Designing a minibinder against a Sphingomonas STAS/SEC14 domain protein

The target is a STAS/SEC14 domain-containing protein from an unclassified Sphingomonas, or possibly one domain of it: MDGELSVTFDLIGGAVQARGTGIWSPPQVKGYFEDWRHVVKAVHANGLAVSAFVDMGEGLAQSDEVAGIIATMTRNIYRPGDAVAMLVSNSLAKNQMRRTLDARYHEYFISRSAAQTWLKGRAVRGPAAPPAVPTARFGRGL

The starting binder has 67 residues in three helices: MSEEEILENIKRNADILATVFKRMSEKRQRELIENVEEQQEEAEENGEEKIAELFKKVIEEFKKMMQ

The two are predicted to dock like this:
Amino acid sequence: MDGELSVTFDLIGGAVQARGTGIWSPPQVKGYFEDWRHVVKAVHANGLAVSAFVDMGEGLAQSDEVAGIIATMTRNIYRPGDAVAMLVSNSLAKNQMRRTLDARYHEYFISRSAAQTWLKGRAVRGPAAPPAVPTARFGRGL
Amino acid sequence: MSEEEILENIKRNADILATVFKRMSEKRQRELIENVEEQQEEAEENGEEKIAELFKKVIEEFKKMMQ
């Protein structure tokens, strides 16, 4: 099984963009979602809501073991205002993700533009807290 | 969004990523750097020199963190 899980960051907009293809192994998923949990925590520590677009247009349904890992590792990490748009066209994969992920924070789309519009609408309604004074490596939070 | 707001966003979001970057696998670190390189190239294509320079600085710092 030779699936891929990748992540990118829109540094201008602050959105996480991820892509999933194929079938994933348990070690692959554990490593990926461990990093995801750290990113979510870091975003929250900076007073921001998570905004993520996940492209699973070529994604497949995963094993029950992998789905269980995803459910466990993403449980209780989100806060009000967080939004994850899932682009998924495969109905088996979509139904599995709906059973696996917290419905409060995830929404499912077959259109990239619909997903992006939904994310923008959520971000506008959520509080845009000013950044805390950071321990900055790259800049100033003022 | 003004250029200054864009620059401030890049700095803030890069600082957030920097807090977790070293914990990530080398594969994911490379994926993130490649993505920032794409954003830097897009800024250059758009004539956004200050933004492109900031992305280049971010890339350099993340590459140092891998070493």

The site on the target includes a strand running from Glu4 to Asp10, a loop carrying the hydrophobic Leu11 and Ile12, and a helix presenting Tyr32, Asp35, His38, Val39, Ala42, Val43 and Asn46. The starting binder also touches the target's tail around Phe138. Every structure and outcome here comes from a computer prediction, with no assay behind it.

We begin with N13L. In the binder's first helix, Asn13 rests against target Leu11 and hydrogen bonds to its backbone. In which direction does N13L push binding?

Prediction: Downward. Leucine touches target Leu11 and Gly14, but its side chain cannot make the hydrogen bond. Extra nonpolar contact probably fails to repay that loss, and Asn13 stays.

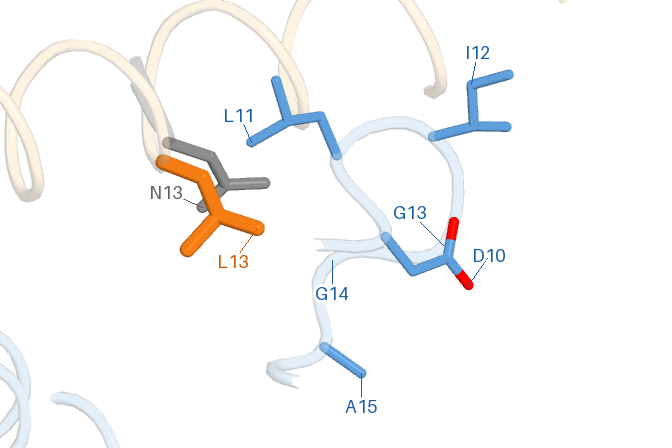
N13L beside target Asp10 through Ala15, with the old side chain in gray, the new in orange and target residues in blue. Each close-up shows one of several predicted models, with close polar atoms joined by dashes; the text goes by what most predictions agree on, which may be fewer bonds.

Glu8, on the same binder helix, has no lasting contact with the target, and E8K reverses its charge. Does this variant lose affinity?

Prediction: No, affinity is preserved. Lysine finds no partner either, which likely explains the indifference. The substitution is not kept.

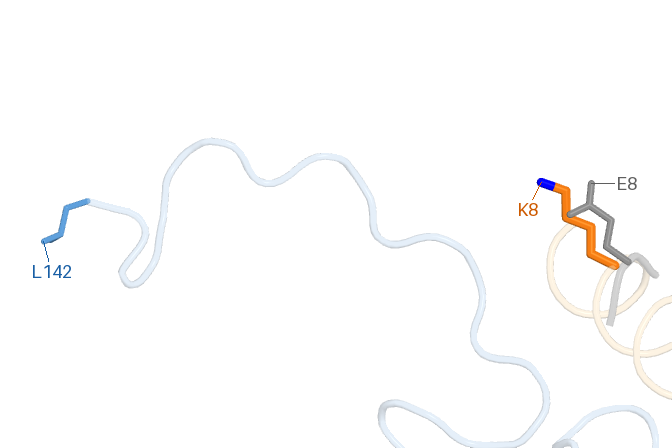
E8K, shown with target Leu142.

V58E puts a charge in the binder's third helix, where Val58 leans on target Phe138. Is this variant a stronger or weaker binder than the starting design?

Prediction: Neither, about on par with it. Glutamate makes no steady target contact, suggesting that the valine's touch on the tail is worth little. The starting design stands.

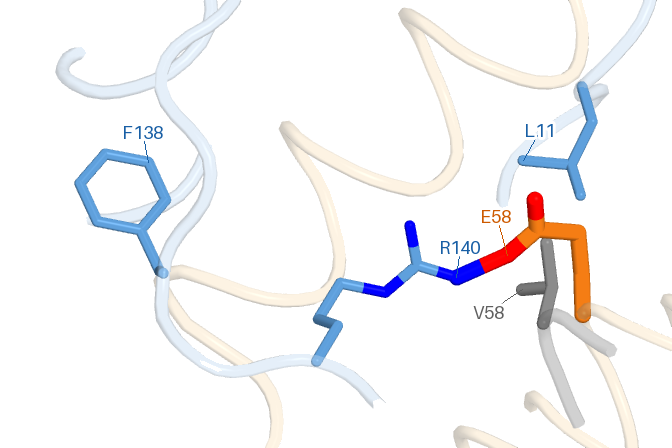
V58E, shown with target Leu11, Phe138 and Arg140.

Binder Phe62 also lies against target Phe138, and F62Y adds a hydroxyl to its ring. Would this variant bind less well?

Prediction: No, about as well. Tyrosine only grazes Phe138, so another tail contact loosens at no apparent cost. It is not adopted.

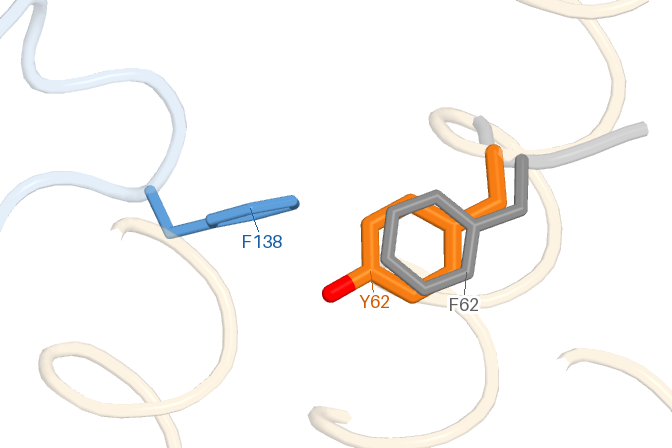
F62Y, shown with target Phe138.

Now consider I6L/Q39V. Binder Ile6 sits against target Ile12, while Gln39, in the binder's second helix, hydrogen bonds to the backbone of target Phe9 and Leu11. Which way does the pair push binding?

Prediction: Downward. The binder shifts, its Leu6 scarcely reaches Ile12, and its Val39 meets target Phe138. Binder Asn9 also loses its hydrogen bond to the Ile12 backbone. Lost backbone bonds are a plausible cause, but neither substitution can be blamed alone, and both are dropped.

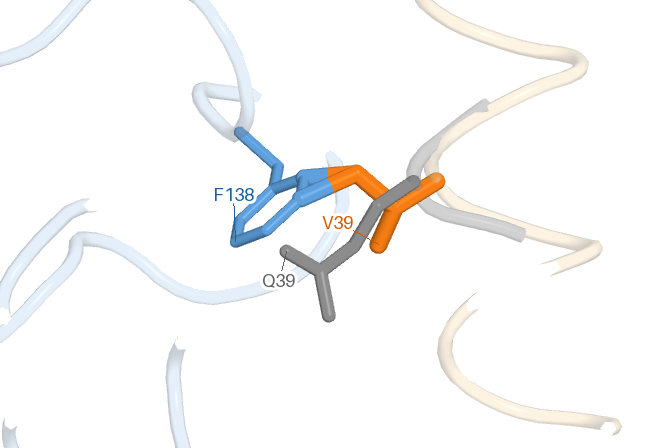
Q39V with target Phe138, the old binder laid onto the new pose.

R23L/M24L changes the end of the binder's first helix and the following loop. Arg23 lies against target His38, and Met24 against target Asp35. Does this variant lose affinity?

Prediction: No, it gains affinity. Leu23 keeps the His38 contact, and Leu24 touches both Asp35 and His38. Binder Val20 now reaches target Ala42, while binder Ser25 hydrogen bonds to Asp35 through backbone and side chain. Together the leucines seem to seat this corner more snugly on the target helix. Both are carried forward in the best design so far.

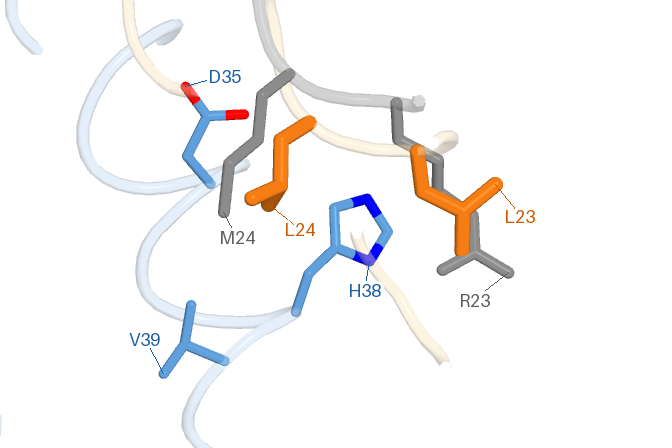
R23L/M24L, shown with target Asp35, His38 and Val39.

The next step is R12K/L17R. Binder Arg12 only brushes target Leu48, while binder Leu17 presses on target Phe9. Is this variant stronger or weaker than the best design so far?

Prediction: Much weaker. Lys12 has no steady partner. Arg17 still meets Phe9, but the binder moves, and its Asn13 stops nestling against target Phe9 and Leu11. A charge in this hydrophobic patch is the likely trouble, though it is not tested alone. The pair is discarded.

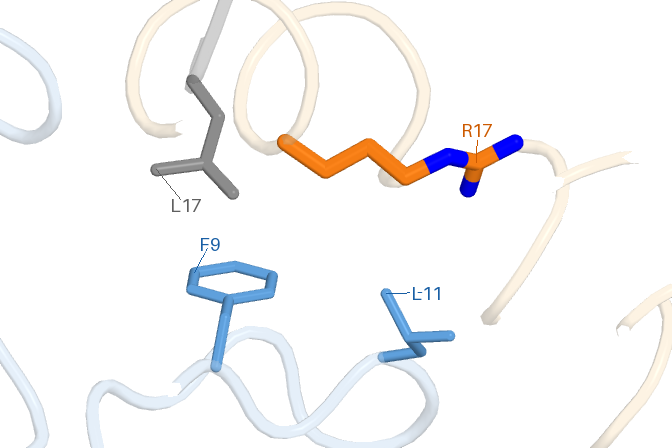
L17R, shown with target Phe9 and Leu11.

Binder Ile16 fits against target Ala42, Val43 and Asn46, and binder Phe55 covers target Leu11 and Ile12. Would the I16M/F55V variant bind less well?

Prediction: Yes, far less well. Met16 leaves the target helix and merely skims target Gly14 and Leu48, while Val55 retains only Leu11. The binder is displaced, and its Asn9 lets go of Ile12. Trading a branched side chain for a flexible one and a ring for a small one may loosen both patches at once. Neither is kept.

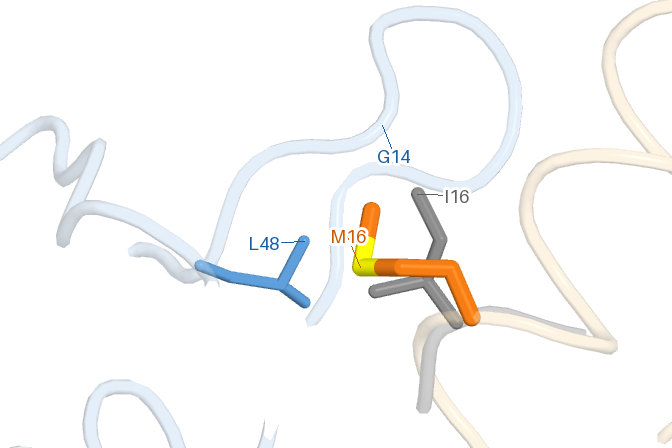
I16M with target Gly14 and Leu48, the old binder laid onto the new pose.

I10L/L23F keeps both positions hydrophobic. Binder Ile10 touches target Leu11 and Ile12, and binder Leu23 touches target His38. In which direction does binding move?

Prediction: Downward. Leu10 holds Leu11 but loses Ile12, Phe23 stays on His38, and binder Ile16 slips off target Val43. Shape appears to matter as well as hydrophobicity, although the two effects cannot be separated. Both are set aside.

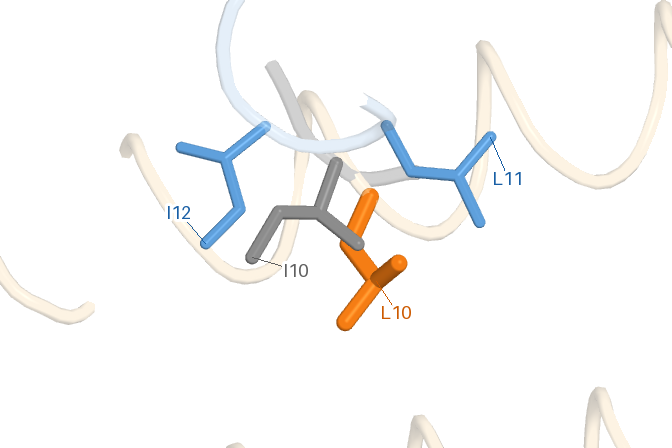
I10L, shown with target Leu11 and Ile12.

S25N alters the binder's loop serine, whose backbone and side chain hydrogen bond to target Asp35. Does this variant lose affinity?

Prediction: No, affinity is preserved. Asparagine makes the same kinds of bond, which probably lets it stand in for serine. A salt bridge from binder Glu61 to target Arg137 disappears without evident cost. Ser25 remains.

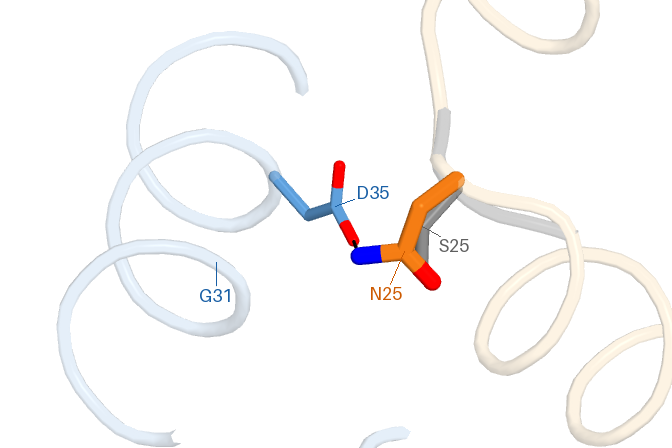
S25N, shown with target Gly31 and Asp35.

L23D/L24F replaces binder Leu23, on target His38, and binder Leu24, on target Asp35 and His38. Is the result a stronger or weaker binder?

Prediction: Weaker. Asp23 still touches His38, and Phe24 meets target Asp35 and Val39. However, binder Ser25 loses its bonds to Asp35, and binder Val20 loses target Ala42. These are the contacts that arrived with the leucines, so the new charge, the bulky ring or both probably unseat this corner. The leucines stay.

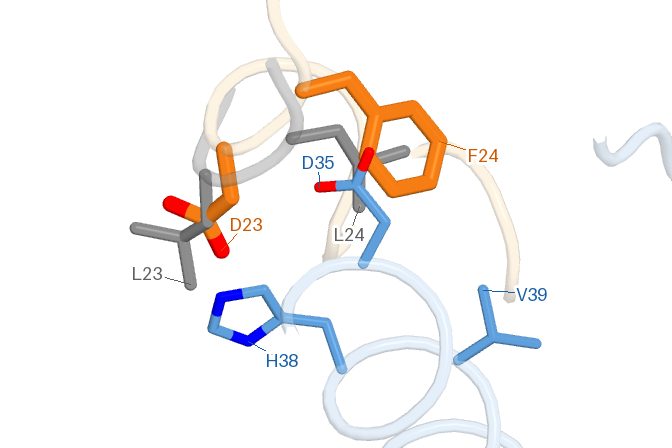
L23D/L24F, shown with target Asp35, His38 and Val39.

I16V/L17F shrinks binder Ile16, which spans target Ala42, Val43 and Asn46, and enlarges binder Leu17, which rests on target Phe9. Would this variant bind less well?

Prediction: Yes, less well. Val16 reaches only Asn46, while Phe17 touches target Phe9, Leu11 and Val16. Binder Glu31 also loses a hydrogen bond to the backbone of target Val7. The ring may fail to offset the lost helix contacts, or may itself disturb the fit. The pair is dropped.

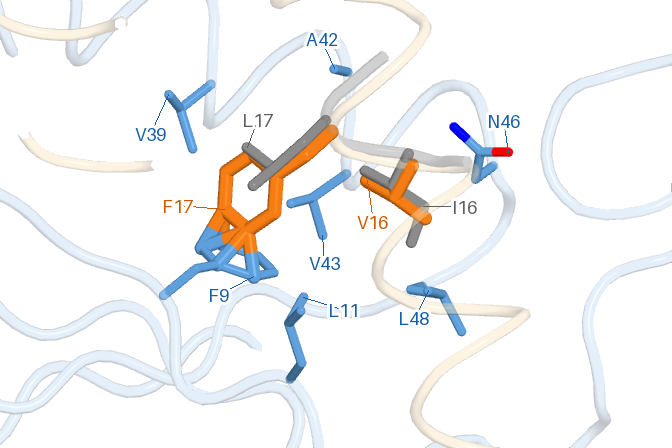
I16V/L17F, shown with target Phe9, Leu11, Val39, Ala42, Val43, Asn46 and Leu48.

In the best design so far, binder Phe62 has only a glancing contact with target Phe138. In which direction does F62W push binding?

Prediction: Upward. Tryptophan reaches target Leu11, and binder Leu17 gains target Val39. Meanwhile binder Ala14 and Asp15 give up contacts with the tail. The larger ring system probably extends the hydrophobic cover of Leu11, which neither phenylalanine nor tyrosine does from this position. Trp62 is carried forward.

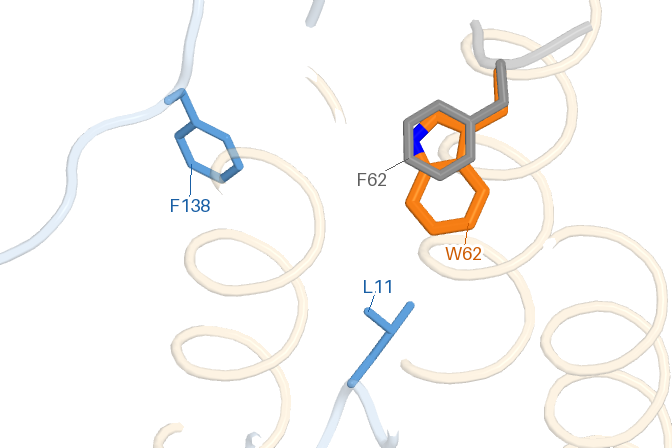
F62W, shown with target Leu11 and Phe138.

E8A/N35S changes binder Glu8, still without a target partner, and binder Asn35, which lies on target Thr8. Does this variant lose affinity?

Prediction: No, affinity holds. Ala8 makes no steady contact. Ser35 keeps Thr8 and hydrogen bonds to the backbone of target Phe9, as does binder Gln39. The added bonds bring no clear gain, perhaps because they only replace bonds to water. Neither substitution is retained.

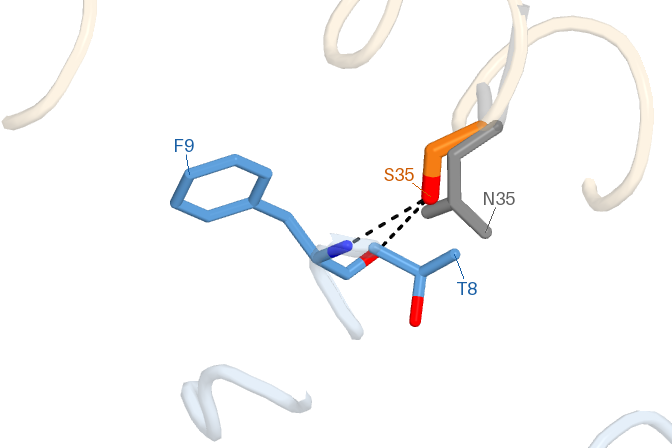
N35S with target Thr8 and Phe9, the old binder laid onto the new pose.

N35S/K63E again replaces the asparagine on target Thr8, and reverses the charge of binder Lys63, which has no regular target contact. Is this variant stronger or weaker?

Prediction: Neither, about level with the best design so far. Ser35 again bonds to target Phe9, and binder Gln39 bonds to the backbone of target Phe9 and Leu11. Glu63 finds no partner, so its charge probably matters little. The design is unchanged.

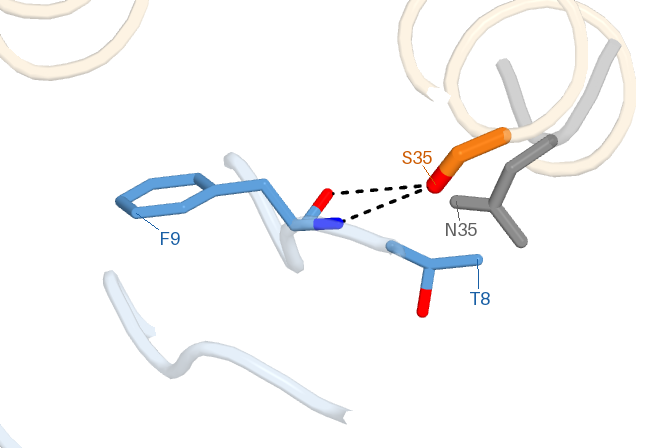
N35S from the N35S/K63E pair, shown with target Thr8 and Phe9.

Binder Arg28 forms a salt bridge with target Asp35, lies against target Val7 and Tyr32, and hydrogen bonds to the backbone of target Leu5. R28K keeps the positive charge. Would it bind less well?

Prediction: Yes, far less well. Lysine touches Val7 and Asp35, but the salt bridge, backbone bond and Tyr32 contact vanish. Binder Glu31 and Leu32 lose their strand contacts too. Arginine's flat guanidinium group, which donates hydrogen bonds in several directions, probably links strand and helix in a way lysine cannot. Arg28 stays.

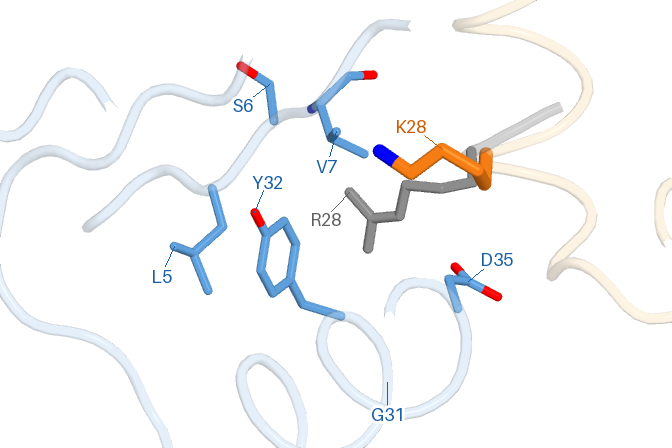
R28K, shown with target Leu5, Ser6, Val7, Gly31, Tyr32 and Asp35.

S25L/V58M replaces binder Ser25, hydrogen bonded to target Asp35, and binder Val58, now just brushing target Leu11. Which way does the pair push binding?

Prediction: Sharply downward. Leu25 touches target Gly31 and Asp35 and keeps the backbone bond, but the side-chain bond is gone. Met58 settles on Leu11, while binder Trp62 loses Leu11 and binder Phe55 loses target Ile12. The missing bond, crowding by methionine or both could be responsible. Neither is kept.

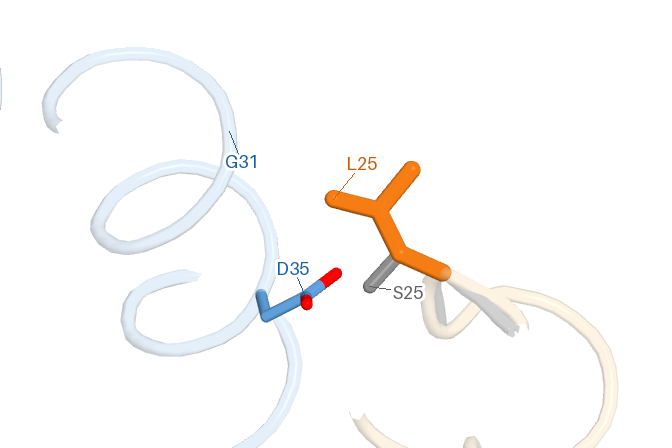
S25L, shown with target Gly31 and Asp35.

Now take N35S alone, at the binder position facing target Thr8. Does this variant lose affinity?

Prediction: No, affinity is preserved. Ser35 and binder Gln39 again bond to the target backbone, while binder Leu32 loses Thr8. The rearrangement appears to be an even trade, and Asn35 remains.

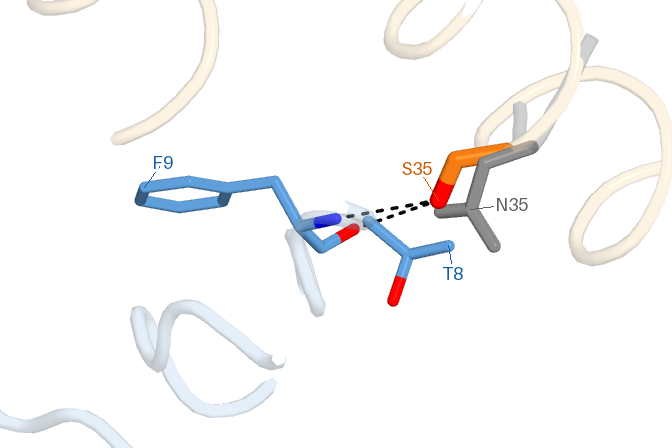
N35S alone, shown with target Thr8 and Phe9.

E41R reverses the charge of Glu41, a residue in the binder's second helix with no persistent target contact. Is this variant stronger or weaker?

Prediction: Neither, about on par. Arginine also stays clear of the target, presumably too distant to matter, and it is not adopted.

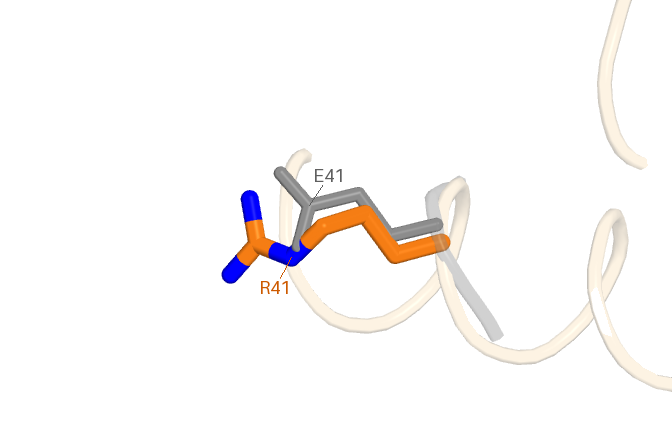
E41R, with no target residue close enough to be drawn.

The best design overall carries R23L/M24L/F62W. Its interface is modelled with confidence, and it is predicted to bind better than the start: MSEEEILENIKRNADILATVFKLLSEKRQRELIENVEEQQEEAEENGEEKIAELFKKVIEEWKKMMQ

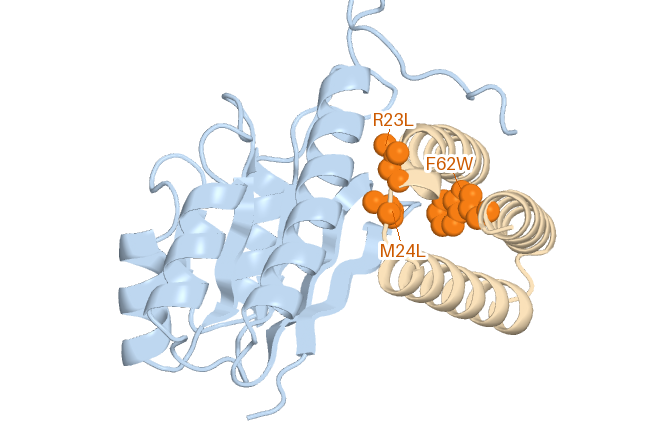
The final complex, with the target in pale blue, the binder in pale orange and the side chains that differ from the start as orange spheres.

So what does this target want from a binder? Around target Leu11 and Ile12, the predictions favor a fitted hydrophobic cover from binder Ile6, Ile10, Phe55 and the large Trp62, with Asn9 and Asn13 hydrogen bonding to the loop's backbone. Along the target helix, they favor branched aliphatic side chains: binder Ile16, Leu17, Val20, Leu23 and Leu24, with Leu17 also covering target Phe9. The evidence for that row comes from contacts and paired substitutions, so individual shares are uncertain. At target Asp35, they favor arginine at binder position 28 and a small hydrogen bond donor, serine or asparagine, at 25.

The predictions argue most directly against lysine at binder position 28 and leucine at 13. From paired changes, they also caution against a charge at 17, smaller side chains at 16 or 55, aspartate at 23 with phenylalanine at 24, and leucine at 25 with methionine at 58. Charge reversals away from the site, extra strand bonds around position 35 and contacts with the target's tail seem to count for little. The favored binder fits the hydrophobic loop and helix closely while keeping its polar bonds to Asp35 and the loop's backbone.